# Mutations in a minibinder against flavin reductase

The target is a flavin reductase from Hyphomicrobiales, possibly a single domain of the full protein. Its site combines a charged helix near the N-terminus, several strands, and the loops and helical segments around them.

Target sequence: MTTAITMARPDNTNKSLASHEFREAMSRLGAAVHLLATDGAAGKNGATVSSVCSVSDDPATLLVCLNRTARVNQMVKTNGVFSINTLLHDHTEISNIFAGQGDLAMEDRFAKADWSLLATGSPILNSARVSFDCHIKEVSEVGTHSVIFGEVVAARLGEFAPALIYLDRNYHSV

Starting binder, 69 residues: SYSDEELDILNAELAVELVEIIKESKREGMSFVDINQLIRSIGERYGLMDAYVAAYLVLDEEFQGAQWM

Folding the sequences together gives this model.
Amino acid sequence: MTTAITMARPDNTNKSLASHEFREAMSRLGAAVHLLATDGAAGKNGATVSSVCSVSDDPATLLVCLNRTARVNQMVKTNGVFSINTLLHDHTEISNIFAGQGDLAMEDRFAKADWSLLATGSPILNSARVSFDCHIKEVSEVGTHSVIFGEVVAARLGEFAPALIYLDRNYHSV
Amino acid sequence: SYSDEELDILNAELAVELVEIIKESKREGMSFVDINQLIRSIGERYGLMDAYVAAYLVLDEEFQGAQWM
Repeated sequence: MTTAITMARPDNTNKSLASHEFREAMSRLGAAVHLLATDGAAGKNGATVSSVCSVSDDPATLLVCLNRTARVNQMVKTNGVFSINTLLHDHTEISNIFAGQGDLAMEDRFAKADWSLLATGSPILNSARVSFDCHIKEVSEVGTHSVIFGEVVAARLGEFAPALIYLDRNYHSV
Repeated sequence: SYSDEELDILNAELAVELVEIIKESKREGMSFVDINQLIRSIGERYGLMDAYVAAYLVLDEEFQGAQWM
């Protein structure tokens, strides 16, 4: 057996990990990749996210974490609605675009795909593996990020095909 | 087998190199995922975790639309 590597702050037990150490550790977790989208009073915006988790099945609730310095964070909060659009294995291009590749204007990013509406006015990715349409229920501010709880008021099941996974800082098909 | 002073110098030199690679690679149109993997693999060759601090700060600054680690 190879020796595992332990990360901890030297001489300061009980302190949080340094951010780069935490990023390295989190890269081992593996998570599905999604596009978050919102539209409303603040306008249309979106971002690629991997920080989605189920919270409750009654009422149907999920969460997403958004960096507090990103424009999409304030826009989602102002709009009060968002969608989570889980990506298929072959969606790496749109994932990279919504993560900032090419520095495209938001209008041009949305133009790269086909979108529709369900219940909230949030854009729904037509090609998504699954889409969740949400009203914001609660927001908790935690350090660098907001934890945004969404009550799921509509969902669309798409193609049953392998998911896009972010693991070891790479894309994988599962 | 590096002294503390030698590790500090190497870490600083690697951090500068990683930052330059990030900026050049973005100018060439590379994605967040590709650049993140590149800097990780370069840093792993030297085993110097502190070099990532500057690299990840620059990476986040350059790719504000990426919402993961």

The binder's second helix lies against target Y166 and R169 to Y171, and its third helix faces target H20 and R23. Its C-terminal tail runs along target T48 and V49, while the loop after its first helix meets target N96 and Q101. All structures and effects on binding described here are computed predictions, not measurements. Each candidate is made from the best design so far.

1. N36F/Q37N ranks worse than the starting design. In the binder's second helix, N36 hydrogen-bonds to target Y166 and rests against R169, while its neighbor Q37 touches target N170. The mutant cannot be placed reliably on the target, so its contacts are unknown. Losing a small polar residue at position 36 may matter, but either mutation could be responsible.

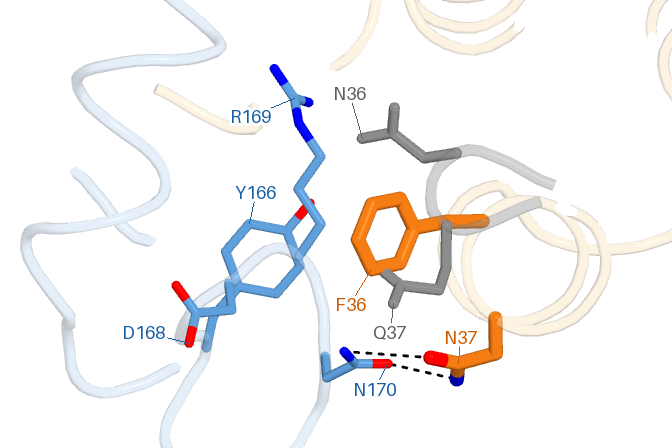
N36F/Q37N near target Y166, D168, R169 and N170, with old side chains in gray, new ones in orange and target residues in blue. These views use one predicted model apiece and draw its polar contacts as dashes; the discussion ignores those that don't recur across predictions.

2. E44D/F63V is disfavored by the calculation. Binder E44, in the second helix, has no lasting contact with the target, whereas F63 in the tail lies against target G100. A valine would cover that glycine less well than a flat ring, which may explain the loss. The model settles on no dependable arrangement, however, and the two mutations cannot be separated.

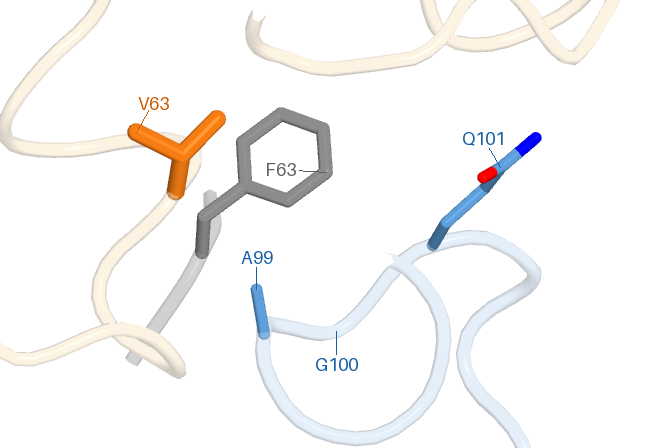
F63V beside target A99, G100 and Q101.

3. With G65->D, predicted affinity increases greatly. The glycine, in the binder's tail, only grazes target A47, T48, F98 and A99, but the aspartate forms a salt bridge with target R109. Binder Q67 also gains a backbone hydrogen bond with target S50, and binder Y52 a hydrogen bond to target R169. The charge pair probably anchors a tail that glycine leaves flexible. D65 is carried forward.

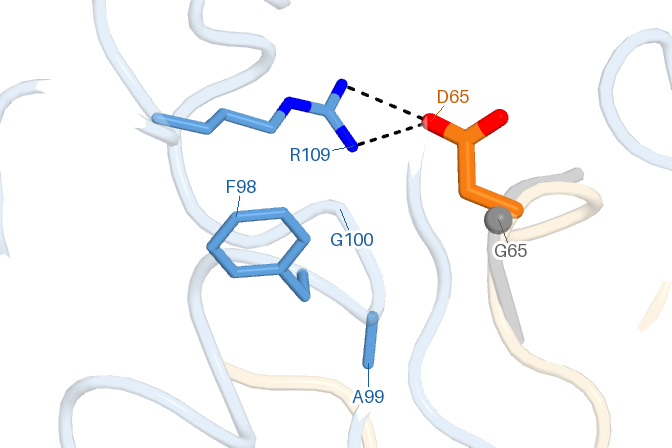
G65->D with target F98, A99, G100 and R109.

4. L57->D comes out ahead in the prediction and is kept. The leucine, on the third helix, hardly reaches target R23. The aspartate forms a salt bridge with that arginine, while binder D60 loses its own. Since one bridge replaces another, the gain may owe as much to removing a hydrophobic side chain from charged surroundings as to the new pairing.

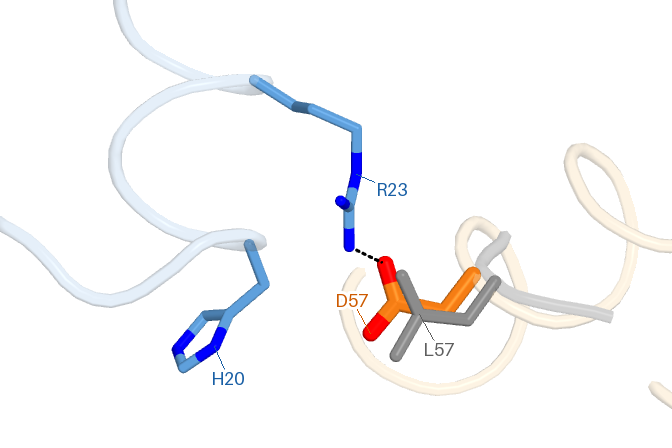
L57->D with target H20 and R23.

5. The M30->V candidate is expected to be a much weaker binder. In the loop between the first two helices, methionine and valine both just brush target Q101, so the contacts do not explain the drop. One possibility is that valine, which branches close to the backbone, distorts the loop.

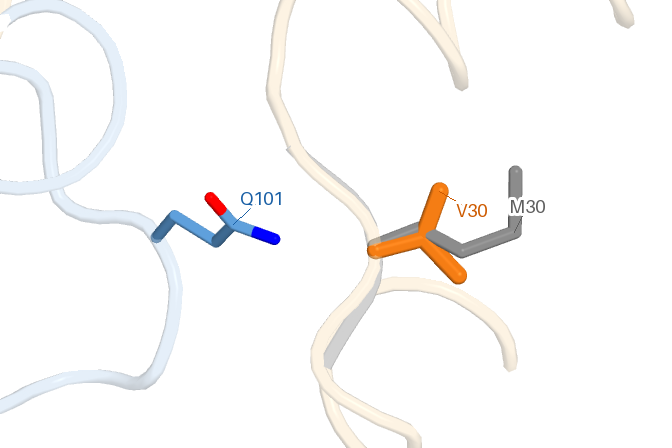
M30->V next to target Q101.

6. V53Y/Y56E is favored by the calculation and becomes the best design so far. Both positions are on the third helix. Binder Y53 keeps the valine's contact with target H20 and extends to hydrogen-bond with target E24. At position 56, a tyrosine leaning on target R169 gives way to a glutamate that forms salt bridges with both R23 and R169. Binder R40 also pairs with target E24. Both mutations appear to suit this charged patch, and neither can be credited alone.

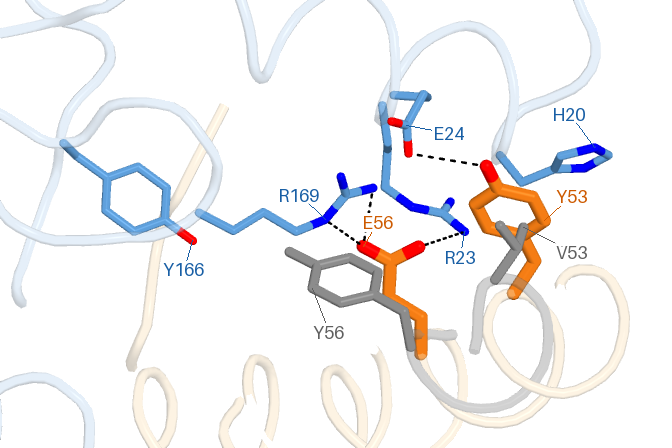
V53Y/Y56E among target H20, R23, E24, Y166 and R169.

7. For N36A/Q67L, predicted affinity decreases. Binder N36 by now only skims target Y166 and R169, and alanine loses even that. In the tail, L67 preserves the backbone hydrogen bonds with target T48 and S50 and lies against A47, V49 and A70, but lacks the glutamine's bond to the backbone of target N67. The bond from binder Y53 to target E24 disappears too. Any of these losses could contribute.

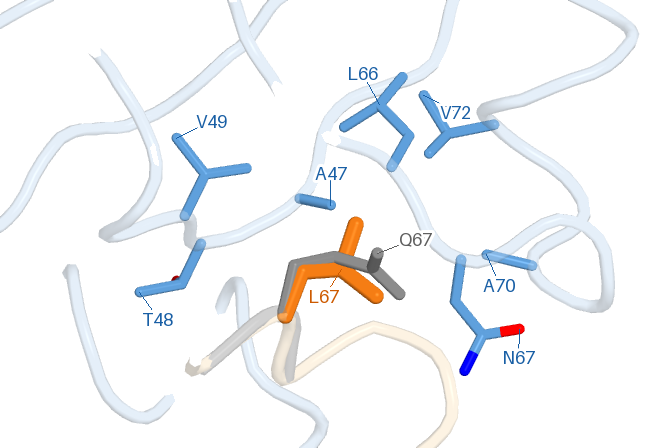
Q67->L surrounded by target A47, T48, V49, L66, N67, A70 and V72.

8. A66->K ranks worse than the best design so far. The alanine, in the tail, sits against target A99, whereas the lysine makes only glancing contact with T48 and A99. Binder W68 and M69 pick up contacts, but binder Q67 loses its backbone hydrogen bond with target S50. A long, charged side chain seems to shift the tail out of its preferred position.

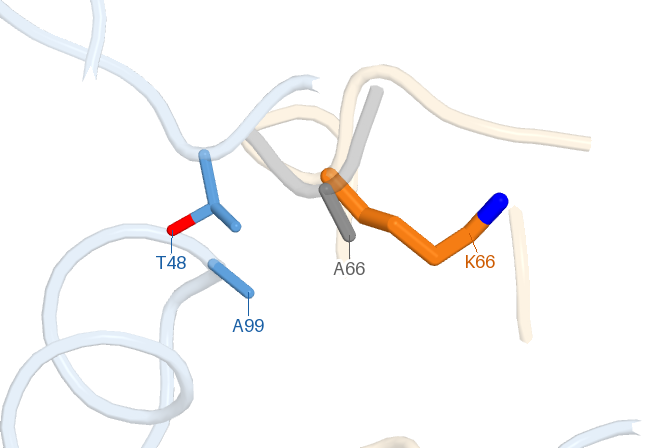
A66->K beside target T48 and A99.

9. S31->H comes out far behind in the prediction. The serine, in the loop before the second helix, nestles against target N96 and Q101. With histidine there is no trustworthy model of the complex to inspect, though the ring may simply be too large for so close an approach.

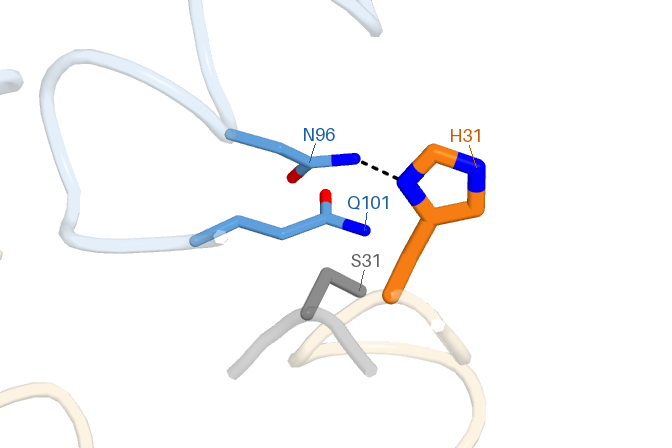
S31->H with target N96 and Q101.

10. Q67L/W68M leaves predicted affinity about the same, and neither mutation is kept. Binder L67 again holds the backbone bonds with target T48 and S50. M68 retains the tryptophan's contacts with target T48, S50 and Y166 but not those with target V33 and Y171, and binder M69 moves from target S51 and H145 to F22 and M26. The tail seems to tolerate some side-chain changes while its backbone stays paired. This also points toward N36->A as the cost in candidate 7, although M68 could be masking a penalty here.

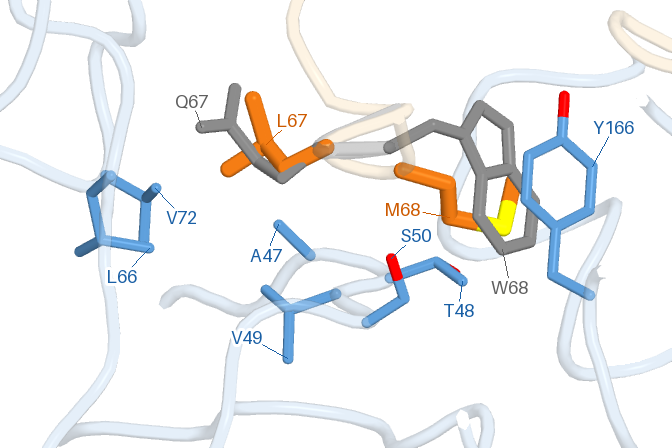
Q67L/W68M along target A47 to S50, with L66, V72 and Y166.

11. The calculation disfavors N36->L. The leucine makes firmer contact with target R169 than the asparagine does, yet binder Y53 loses its hydrogen bond to target E24. With position 36 changed on its own, the likely reading is that a hydrophobic group here unsettles the nearby polar network.

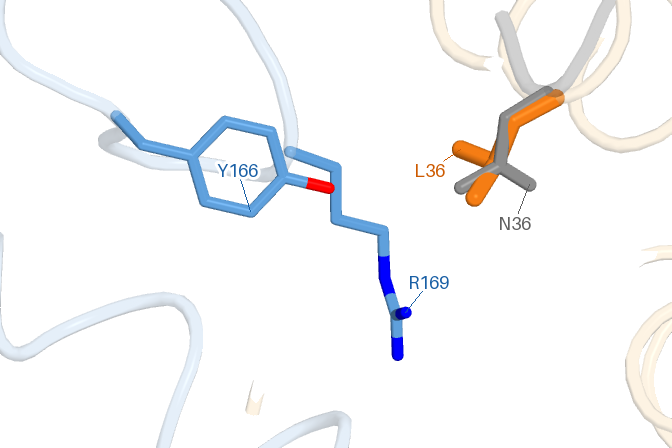
N36->L near target Y166 and R169.

12. With S31->D, predicted affinity decreases sharply. The aspartate keeps the serine's contacts with target N96 and Q101 and even adds a hydrogen bond to N96, while binder Y53 loses its bond to target E24. The local contacts do not account for so large a fall. Taken with the histidine result, it suggests that this loop position has little tolerance for anything bigger than serine, and partly burying a charge may add to the cost.

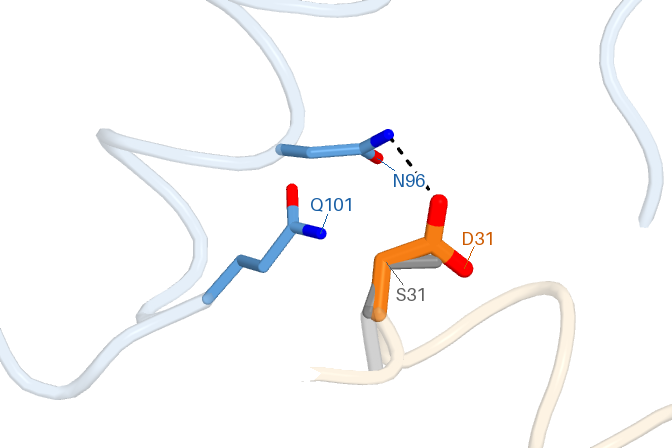
S31->D with target N96 and Q101.

13. M30->L ranks about level with the best design so far, and methionine stays. Leucine has the same marginal contact with target Q101 as methionine and valine. Because only valine is penalized, side-chain shape within the binder's loop probably matters more here than contact with the target.

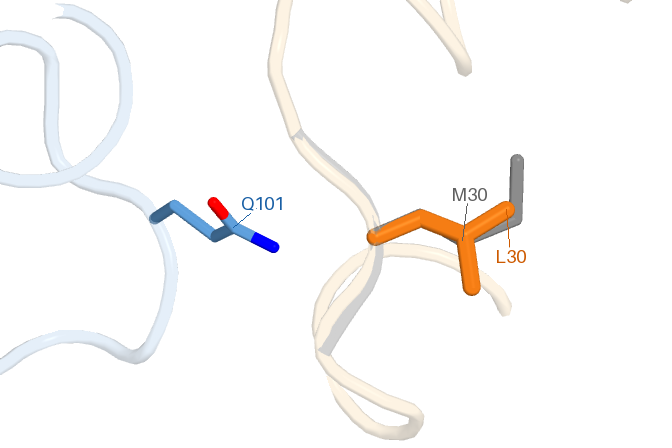
M30->L next to target Q101.

14. D65->L is expected to give a weaker binder. Leucine still touches target A99, but the salt bridge with target R109 is gone, as are the backbone hydrogen bonds from binder positions 65 and 67 to target T48. This supports the idea that aspartate helps through its charge, beyond merely filling the space left by glycine.

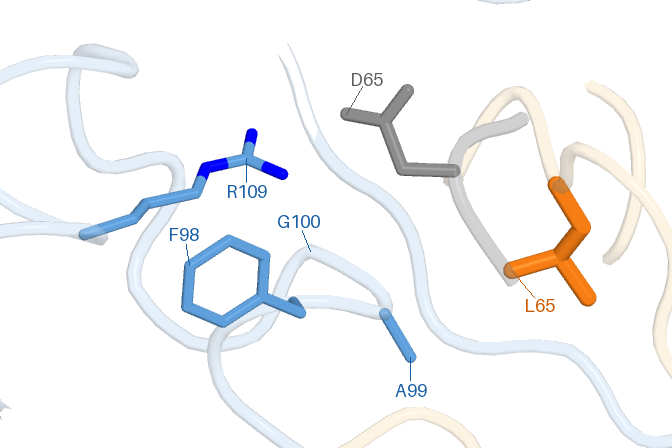
D65->L with target F98, A99, G100 and R109.

15. N36->W ranks far worse. The indole lies against target R169, and that residue loses its hydrogen bonds with binder Q37 and Y52. The bond between binder Y53 and target E24 also breaks, although binder D60 regains a salt bridge with target R23. The bulky ring seems to disturb the same polar network as leucine does, only more widely.

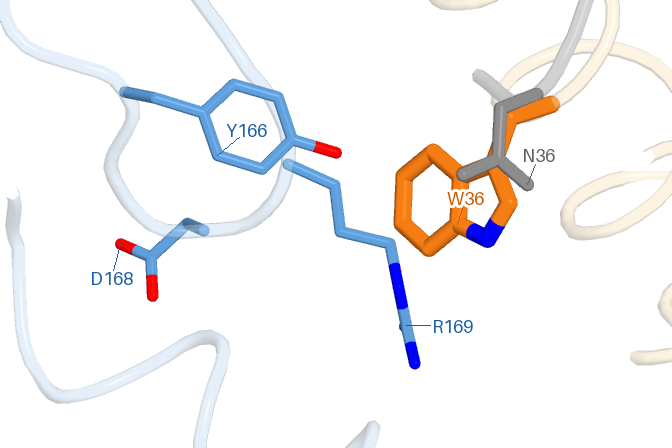
N36->W near target Y166, D168 and R169.

16. D65S/A66V comes out behind in the prediction. Binder V66 touches target A99 much as alanine does, but S65 has neither the salt bridge with target R109 nor the backbone bond with T48. Binder M69 also loses its backbone hydrogen bond to target S50. The missing charge is the likelier cause, in line with candidate 14, though the valine may contribute.

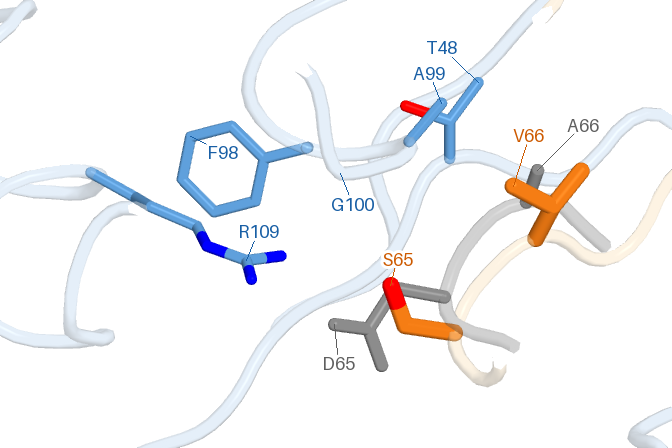
D65S/A66V with target T48, F98, A99, G100 and R109.

17. The W68F/M69L candidate is expected to be a stronger binder, and both mutations are kept. At the tip of the tail, F68 holds the tryptophan's contacts with target V33, T48, Y166 and Y171, giving up S50. Binder L69 stays on target H145 but releases S50 and S51, and binder D65 gains contact with target A47. The contacts offer no clear reason for the gain. The more compact pair may fit with less strain, but their separate effects are unknown.

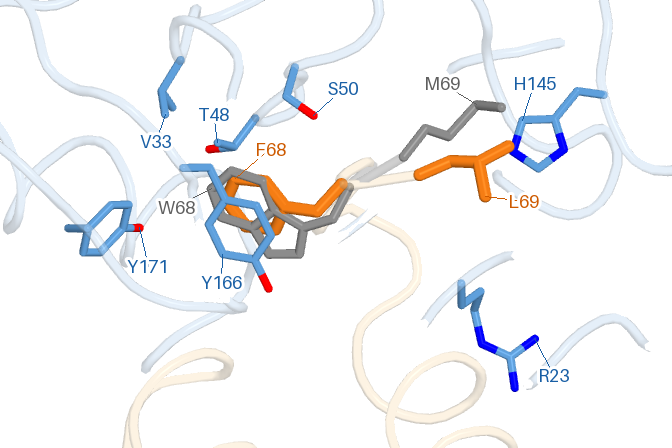
W68F/M69L among target R23, V33, T48, S50, H145, Y166 and Y171.

18. With D57->S, predicted affinity is essentially unchanged, so aspartate is retained. Serine gives up the salt bridge with target R23 and scarcely touches it. That bridge therefore looks dispensable in this design, perhaps because binder E56 supplies negative charge nearby, or because the benefit in candidate 4 comes mainly from replacing leucine with a polar residue.

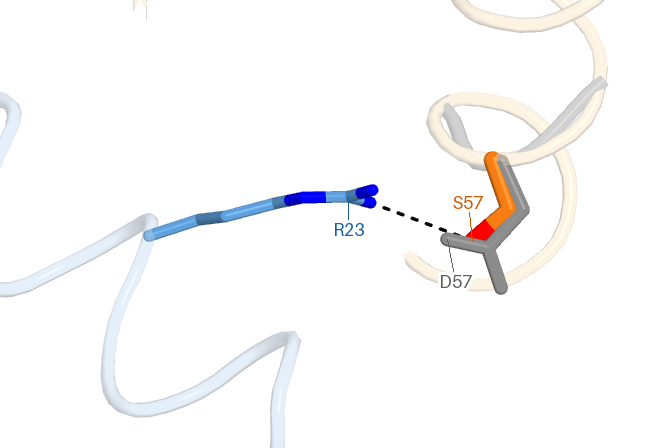
D57->S beside target R23.

The best design overall is candidate 17, which carries V53Y/Y56E/L57D/G65D/W68F/M69L and ranks far better than the start in the prediction.

Final sequence: SYSDEELDILNAELAVELVEIIKESKREGMSFVDINQLIRSIGERYGLMDAYYAAEDVLDEEFQDAQFL

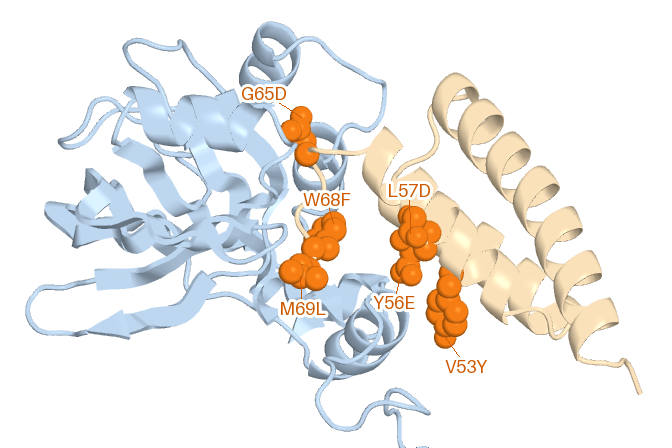
The whole final complex, with the target in pale blue, the binder in pale orange and side chains that differ from the start as orange spheres.

The predictions favor a binder whose tail pairs through its backbone with target T48 and S50 and presents an aspartate at position 65 to target R109. Around that anchor they prefer a small alanine at 66 against target A99, and phenylalanine and leucine together at 68 and 69, against target Y166, Y171 and H145. Position 67 appears to contribute largely through its backbone.

On the third helix, they favor polar and acidic side chains facing the target's charged patch: tyrosine at 53 toward target H20 and E24, combined with glutamate at 56 toward target R169, and either aspartate or serine at 57. Binder Q37, R40 and Y52 complete this modelled network.

The calculation also favors keeping serine at binder position 31, asparagine at 36, and methionine or leucine at 30. The changes it argues against are valine at 30, histidine or aspartate at 31, hydrophobic bulk at 36, lysine at 66 and loss of the negative charge at 65.